Minibinder variants against BgtE-3419

The starting design was a 69-residue minibinder with three helices, modelled with its first helix lying along BgtE-3419, a protein from the powdery mildew fungus Blumeria graminis. All structures and changes in binding described here came from computation, not measurement.

Target sequence: MRYLSAASVAAFSGLLWLAAADGHKSHFYCDPGQSVYIEDIERDEGSGYYTHAQPGDPTGRTGVPYMAHRSAWVGNNGETVPYLIQAYFEYPYYRVFKKVETGWKPCEYYEALVFE

Starting binder sequence: MKQLTEAEKELFANEAYFVHRVLKKRGEISKEESEEIFAKLEEVKNSEGLVPAELEEEVRKGFEYVFSQ

Co-folded model of the target and the binder:
Amino acid sequence: MRYLSAASVAAFSGLLWLAAADGHKSHFYCDPGQSVYIEDIERDEGSGYYTHAQPGDPTGRTGVPYMAHRSAWVGNNGETVPYLIQAYFEYPYYRVFKKVETGWKPCEYYEALVFE
Amino acid sequence: MKQLTEAEKELFANEAYFVHRVLKKRGEISKEESEEIFAKLEEVKNSEGLVPAELEEEVRKGFEYVFSQ
């Protein structure tokens, strides 16, 4: 009962395009100086990184809660700006939110440039 | 096969992708196993909500293992 792992590996590797030649990396942009890079999430995620959803966290389309990593930026004046990273099942497999007065504001995803 | 509602399907996908991500990161599944799991999860994501009972149970056990309190 062996699947064609070689073909699966090639297809999976093809989804991990090397865009380093263009000089910028896939990330979520929240505000100037407030970016979250996919490579940093992938490096850091693991045991103890995600916690259970809390009231007020963004949910899925059907109201389903998501596990989240909670952190914060420290601004130039020492203020703390909370942000939230959710593990997600749709590409790019993460969602990132910045805390604002009205709740959680989604950050915009930018994918690294890839030449074909 | 078990028919899931839209909310149940989203919850299943949420838990399944999370478990898969953590097990892969911890090195607890091989590259080949990871590719097989990912392919099945993509199938379920695109399905009418039918899920093999064994897969649903495996995901639930994995989630309890990975994220239990």

The early part of helix 1 faced target loops. Binder Glu6 formed a salt bridge with target Arg61, Glu10 hydrogen-bonded to target Thr62 and Tyr66, and Ala13 and Tyr17 rested against target Phe89. Further along, binder Phe18 met target Tyr50 and Met67, while Arg21, Lys25 and Arg26 engaged a helical stretch of the target from Glu42 to Ser47. From helix 2, Phe38 reached target Tyr93 and Lys45 reached target Phe89. From helix 3, Phe63 and Phe67 both leaned on target Met67.

1. Arg26Asn was expected to leave binding about where it was in the starting design. Arg26, on helix 1, had hydrogen-bonded to target Ser47, whereas the shorter asparagine only grazed target Gly46 and Ser47. Binder Phe18 also picked up a contact with target Ala87. The hydrogen bond seemed dispensable, at least with a polar replacement, and the design kept Arg26.

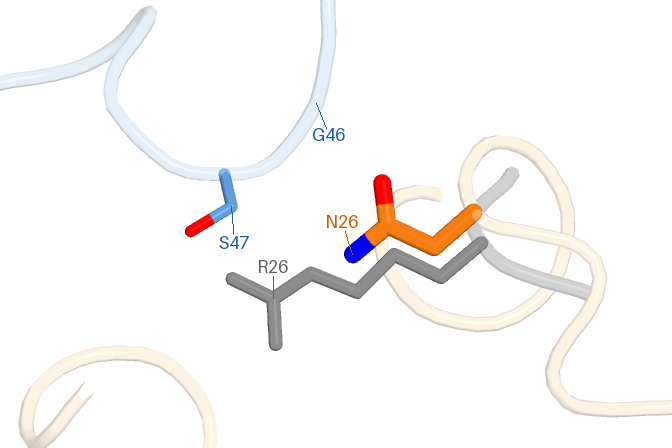
Arg26Asn beside target Gly46 and Ser47, with the old side chain in gray, the new one in orange and the target's residues in blue. Dashes in these pictures mark polar contacts in a single prediction; the description keeps to bonds found in a majority of the models.

2. Arg26Val on the target: a probable large impairment. The variant could not be placed reliably, so nothing could be said about what replaced the bond to target Ser47. Since asparagine had given up that bond at no evident cost, the trouble more likely lay with valine itself. It is nonpolar and branches close to the backbone, which may have suited this part of the helix poorly.

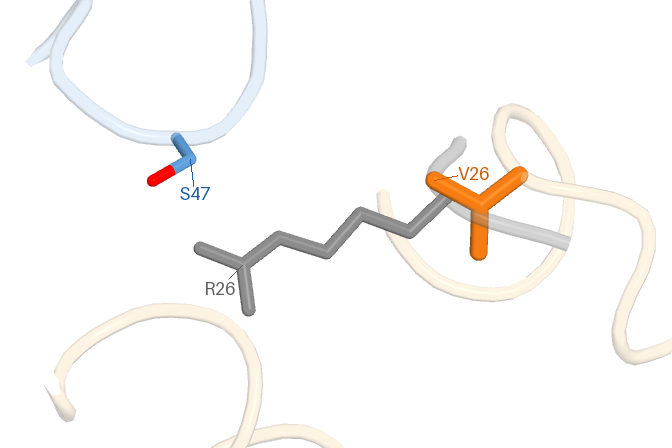
Arg26Val, shown with target Ser47.

3. With Phe67Met in place, predicted binding rose. On helix 3, the phenylalanine ring had touched target Thr51, His52 and Met67, and the methionine kept the latter two. Contacts also appeared along helix 1, between Asn14 and target Val64, Arg21 and target Tyr50, and Lys25 and target Gly46. A flexible hydrophobic chain may have fitted this patch more easily than a rigid ring, letting the rest of the binder settle closer. This variant became the best design so far.

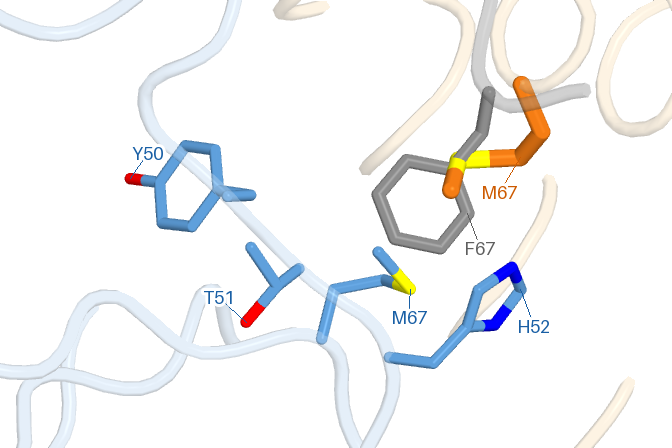
Phe67Met among target Tyr50, Thr51, His52 and Met67.

4. When Glu6Arg was introduced, the computed verdict for binding was no real change. The charge reversal, early in helix 1, removed the salt bridge to target Arg61, and the new arginine lay against target Thr62 instead. Salt bridges at the rim of an interface often contribute little because water competes for both partners, which may have applied here. Glu6 stayed.

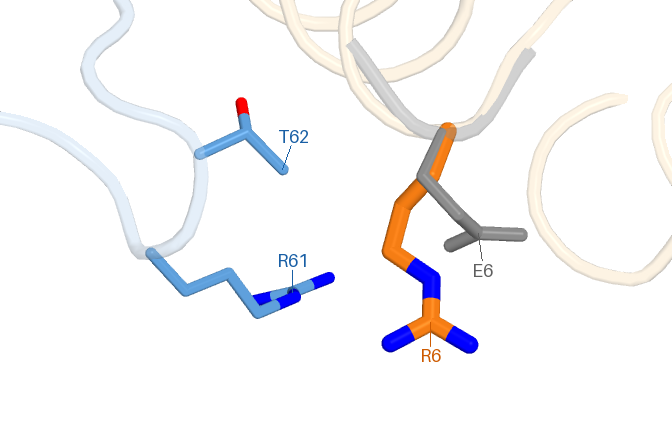
Glu6Arg next to target Arg61 and Thr62.

5. Lys25Phe was predicted to benefit binding relative to the best design so far. The helix 1 lysine had hydrogen-bonded to the backbone of target Glu42 and Arg43 and touched target Glu45 and Gly46. The phenylalanine lay against target Arg43 and Gly46, and the binder shifted its seat. Binder Phe18 and Val22 now reached target Glu45, and Glu10 pressed against target Tyr66. In exchange, Glu10 let go of target Gly60 and the Thr62 backbone, and binder Asn14 left target Val64. Glycine leaves an open patch on a helix, and a flat ring plausibly covered it well. The swap was carried forward with Phe67Met.

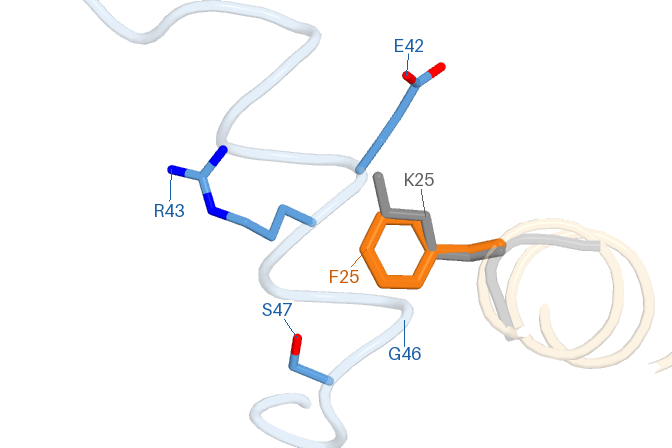
Lys25Phe with target Glu42, Arg43, Gly46 and Ser47, the old binder laid onto the new pose.

6. Glu58Asp was expected to weaken binding greatly. Neither side chain at this helix 3 position made lasting contact with the target, yet the pose moved. Binder Phe18 lost target Glu45, and Arg21 lost a hydrogen bond it had by then formed to the backbone of target Tyr88. Binder Glu10 returned to its earlier contacts, and Asn14 bonded to the backbone of target Pro65. Aspartate favors helices less than glutamate does, so an effect on the binder's fold was possible, but the contacts did not explain the size of the drop. Glu58 was retained.

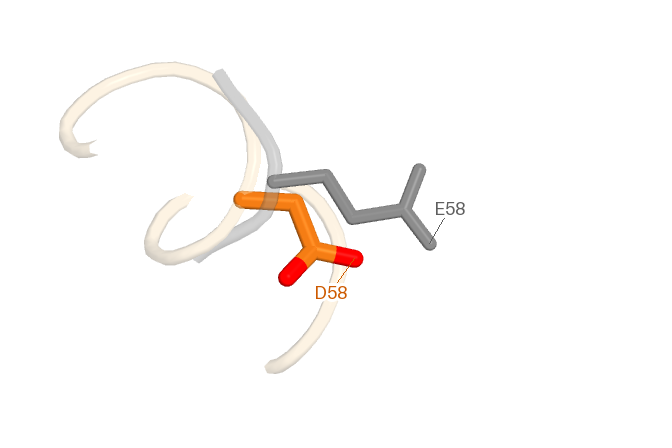
Glu58Asp, with the old binder laid onto the new pose and no target residue near enough to draw.

7. Phe25Leu on the target: a probable impairment. Leucine still touched target Gly46, but it traded target Arg43 for Glu42 and Glu45. Binder Glu10 regained target Gly60 and its bond to the Thr62 backbone, without making up the difference. The comparison suggested that the broad aromatic face offered something at position 25 that a smaller, branched hydrophobic group did not. Phe25 remained.

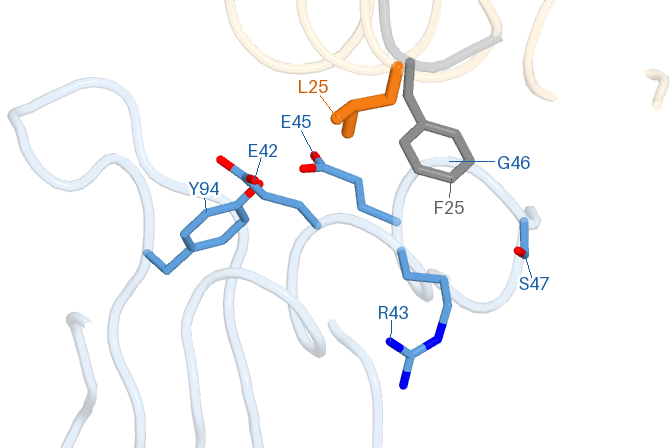
Phe25Leu amid target Glu42, Arg43, Glu45, Gly46, Ser47 and Tyr94.

8. With Ala53Pro in place, modelled binding stayed level. This helix 3 position had no persistent contact with the target before or after the swap. Proline usually disrupts the middle of a helix but is tolerated in the first turn, so a location near the start of helix 3 may have made it harmless. The swap was not adopted.

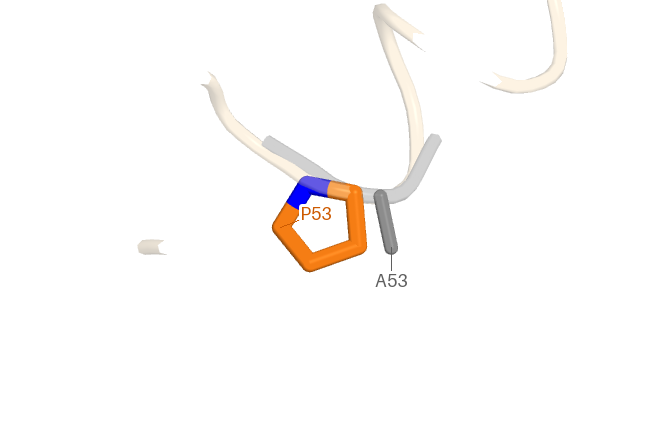
Ala53Pro, with no target residue close enough to show.

9. When Leu41Ile was introduced, the predicted verdict for binding was impairment. Neither residue engaged the target steadily from this site on helix 2, and the losses appeared on helix 1. There Glu6 gave up its salt bridge to target Arg61, while Glu10 lost its contact with target Val64 and its hydrogen bond to target Tyr66. Moving the side-chain branch nearer the backbone may have disturbed the fit between the binder's helices, and with it the presentation of helix 1. Leu41 was kept.

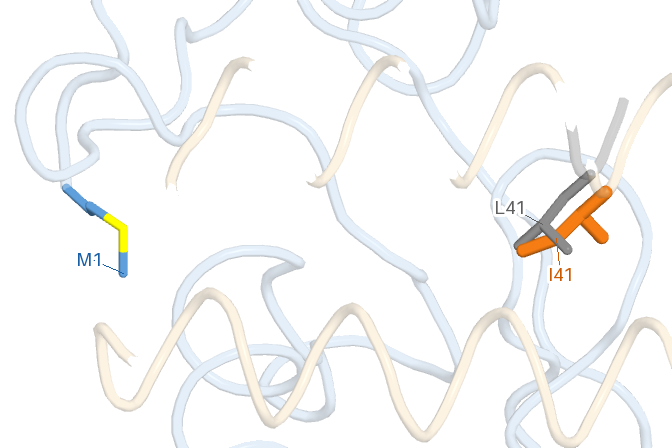
Leu41Ile, shown with target Met1.

10. Glu6Asp was computed to be about neutral for binding relative to the best design so far. Aspartate kept the negative charge but, being one carbon shorter, made no salt bridge with target Arg61 and only brushed target Thr62. Binder Glu10 also stopped pressing against target Tyr66. Together with Glu6Arg, this implied that the bridge mattered little. The design was left unchanged.

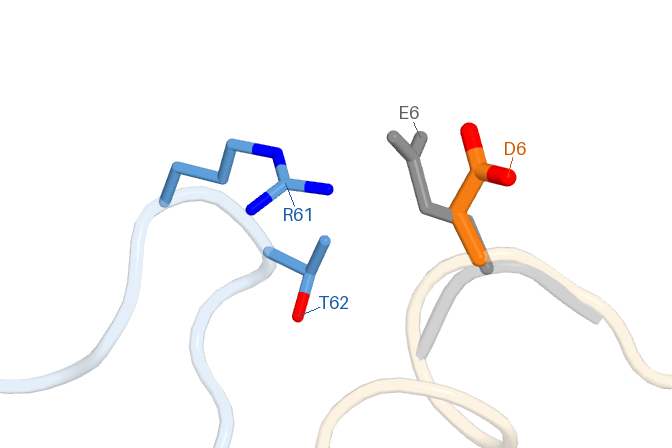
Glu6Asp beside target Arg61 and Thr62.

11. Ala13Leu was expected to improve binding. Both residues met target Phe89 from the middle of helix 1, but alanine could offer the ring only a methyl group. The larger leucine presumably buried more of this hydrophobic loop residue, enough to outweigh the lost contact between binder Phe38 and target Tyr93. The swap joined Lys25Phe and Phe67Met in the best design so far.

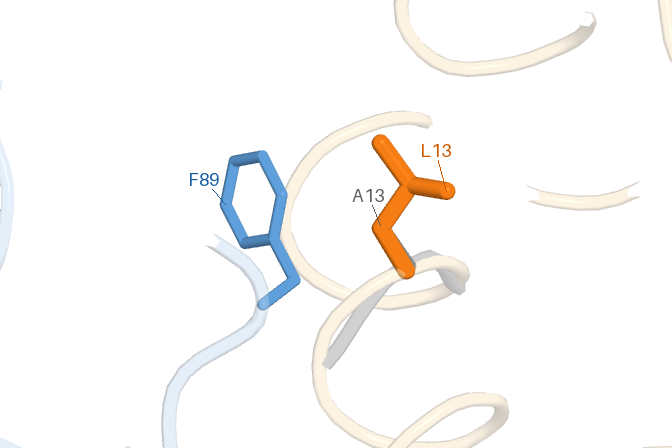
Ala13Leu next to target Phe89.

12. Glu10Asp on the target: a probable wash. The shorter acid on helix 1 kept the hydrogen bond to target Thr62 and the contacts with target Val64 and Phe89. It lost the bond to target Tyr66 and sat less snugly against Thr62. Meanwhile binder Asn14 gained a hydrogen bond to the backbone of target Pro65, which may have offset those losses. Glu10 stayed in the design.

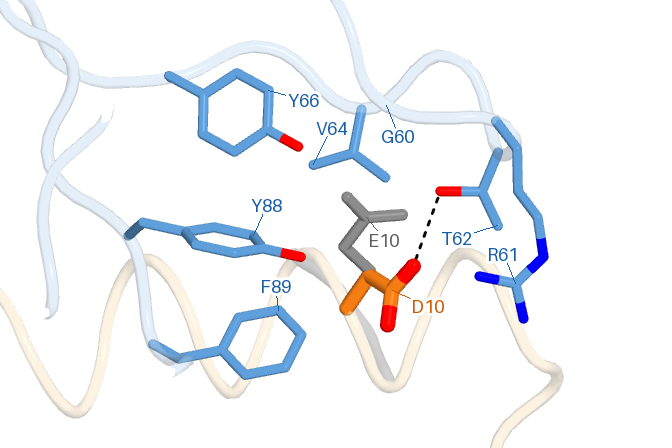
Glu10Asp among target Gly60, Arg61, Thr62, Val64, Tyr66, Tyr88 and Phe89.

13. With Ala53Glu in place, predicted binding held about steady. Like the alanine it replaced, the glutamate formed no stable contact with the target. This helix 3 site had now accepted both a proline and a negative charge, as would be expected of a position facing solvent away from the interface. Ala53 was retained.

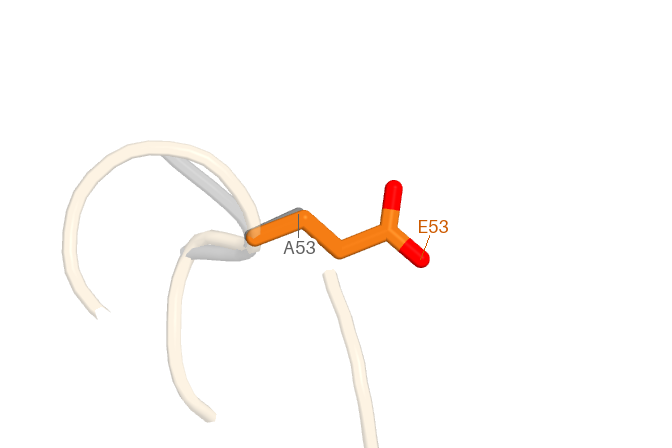
Ala53Glu, with no target residue within drawing range.

14. When Arg21Leu was introduced, the modelled verdict for binding was severe impairment. From helix 1, Arg21 had lain along target Glu45 and Tyr94, formed a salt bridge with that glutamate, and hydrogen-bonded to target Tyr94 and the Tyr88 backbone. Leucine could make none of these polar bonds and merely skimmed target Glu45 and Tyr93. Binder Phe18 and Val22 also lost their hold on the target helix. New contacts from Phe25 to target Glu42 and Glu45, and from Asn14 to target Pro65, did not compensate. The arginine appeared to be an anchor spanning two parts of the target, and it was kept.

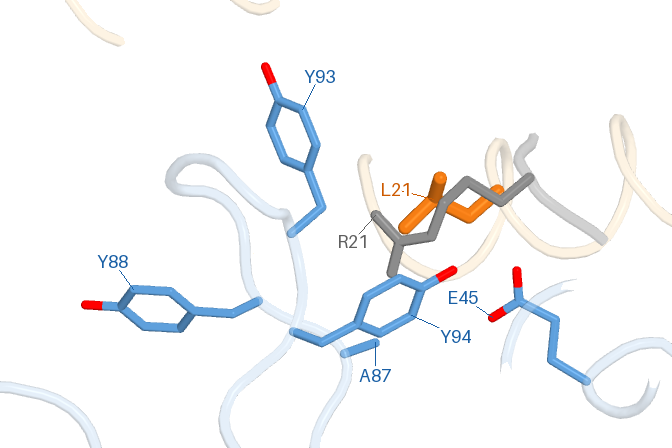
Arg21Leu with target Glu45, Ala87, Tyr88, Tyr93 and Tyr94.

15. Leu13Asp was predicted to be highly detrimental to binding relative to the best design so far. Leucine had rested on target Phe89, but no trustworthy arrangement of the complex emerged with aspartate. A likely reason was the cost of stripping water from a short, charged side chain beside a nonpolar ring, perhaps compounded by aspartate's poor fit in a helix. The swap was dropped.

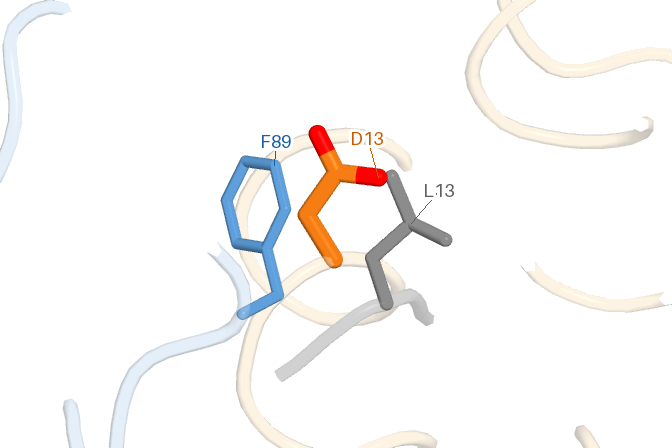
Leu13Asp beside target Phe89, the variant laid onto the earlier design's pose.

16. Leu13Arg was expected to weaken binding. Arginine still contacted target Phe89, possibly through its long hydrocarbon stem, which would explain why it cost less than aspartate. However, binder Lys45 lost both its contact and its backbone hydrogen bond with target Phe89, perhaps through crowding or repulsion between the two positive charges. Binder Glu10 also eased away from target Thr62, while Asn14 gained a bond to the backbone of target Ala87. Leu13 remained.

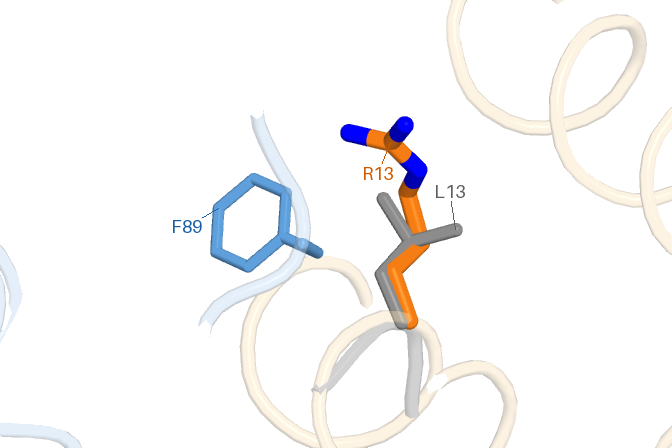
Leu13Arg, shown with target Phe89.

17. Arg21Ser on the target: a probable major impairment. The variant had no dependable pose, so its contacts could not be read. Serine can form hydrogen bonds, but it is uncharged and was presumably much too short to link target Glu45, Tyr88 and Tyr94 as arginine had. Polarity alone did not seem to satisfy this site, and Arg21 stayed.

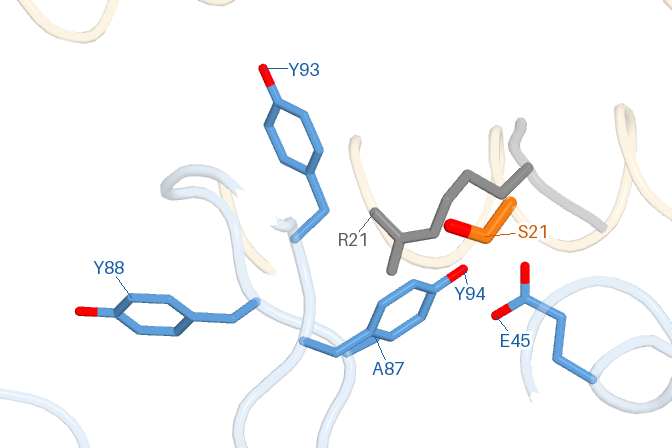
Arg21Ser among target Glu45, Ala87, Tyr88, Tyr93 and Tyr94.

18. With Lys45Ile in place, computed binding stayed level. The helix 2 lysine had touched target Phe89 and Glu90, with a hydrogen bond to the backbone of the first and a salt bridge to the second. Isoleucine kept only the nonpolar contact with target Phe89, and binder Asn14 gained a contact with target Tyr88. Either the lysine's polar bonds were worth little, or hydrophobic contact made up for them. The swap was not carried forward.

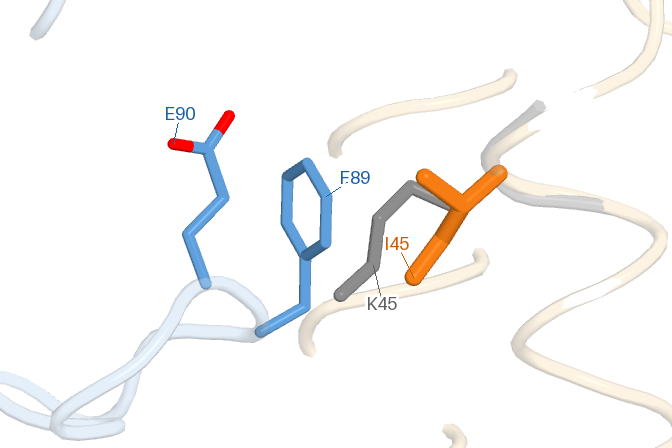
Lys45Ile next to target Phe89 and Glu90.

19. When Arg21Ile was introduced, the predicted verdict for binding was a large impairment. Isoleucine touched target Glu45 but could not pair with its charge, and the hydrogen bonds to target Tyr88 and Tyr94 were gone. As with leucine, binder Phe18 and Val22 came away from the target helix, while Phe25 gained target Glu45 and Asn14 bonded to the backbone of target Pro65. Nonpolar bulk again seemed a poor substitute for arginine's reach and charged tip, and the swap was set aside.

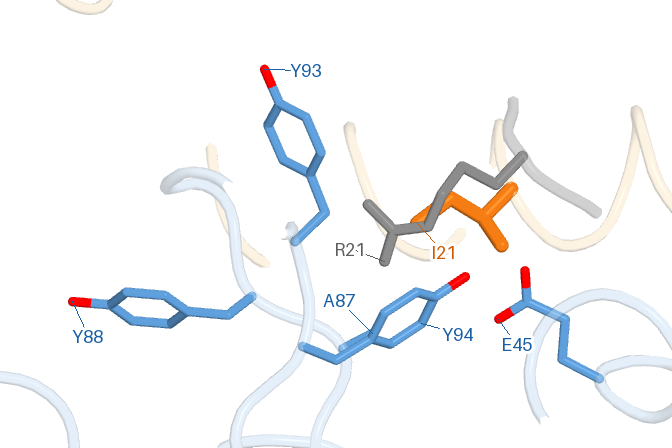
Arg21Ile beside target Glu45, Ala87, Tyr88, Tyr93 and Tyr94.

The best design overall was variant 11, carrying Ala13Leu + Lys25Phe + Phe67Met. It was predicted to bind far better than the starting design, and its interface was modelled with confidence.

Final binder sequence: MKQLTEAEKELFLNEAYFVHRVLKFRGEISKEESEEIFAKLEEVKNSEGLVPAELEEEVRKGFEYVMSQ

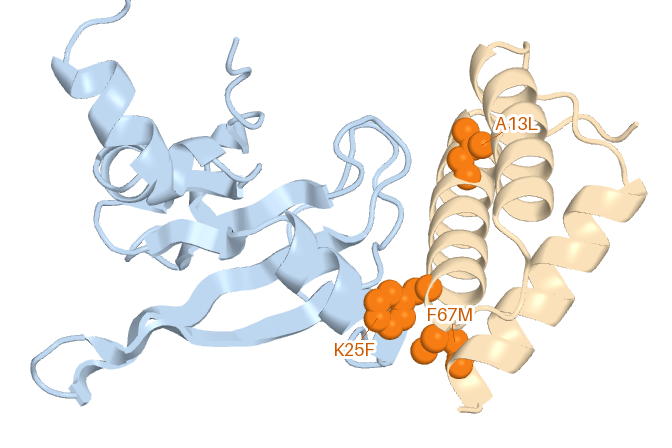
The whole final complex, with the target in pale blue, the binder in pale orange and the side chains that differ from the start as orange spheres.

For this target, the predictions favored an interface carried by helix 1, above all by positions 13, 21 and 25. Position 21 called for arginine, which paired with target Glu45 and reached target Tyr88 and Tyr94. Position 13 did best with a sizeable nonpolar side chain, leucine, against target Phe89. At position 25, an aromatic ring over target Arg43 and Gly46 outranked both lysine and leucine. On helix 3, flexible methionine at binder position 67 was preferred to phenylalanine against target His52 and Met67. Binder positions 6, 10, 45 and 53 tolerated the swaps tried, even where a salt bridge or hydrogen bond was lost.

The predictions argued against short or nonpolar residues at binder position 21, a charge at position 13 (aspartate especially), and valine at position 26, where asparagine was acceptable. They also favored leaving binder Leu41 and Glu58 alone. Neither held a steady contact with the target, yet a conservative swap at either lowered predicted binding, sharply so at Glu58.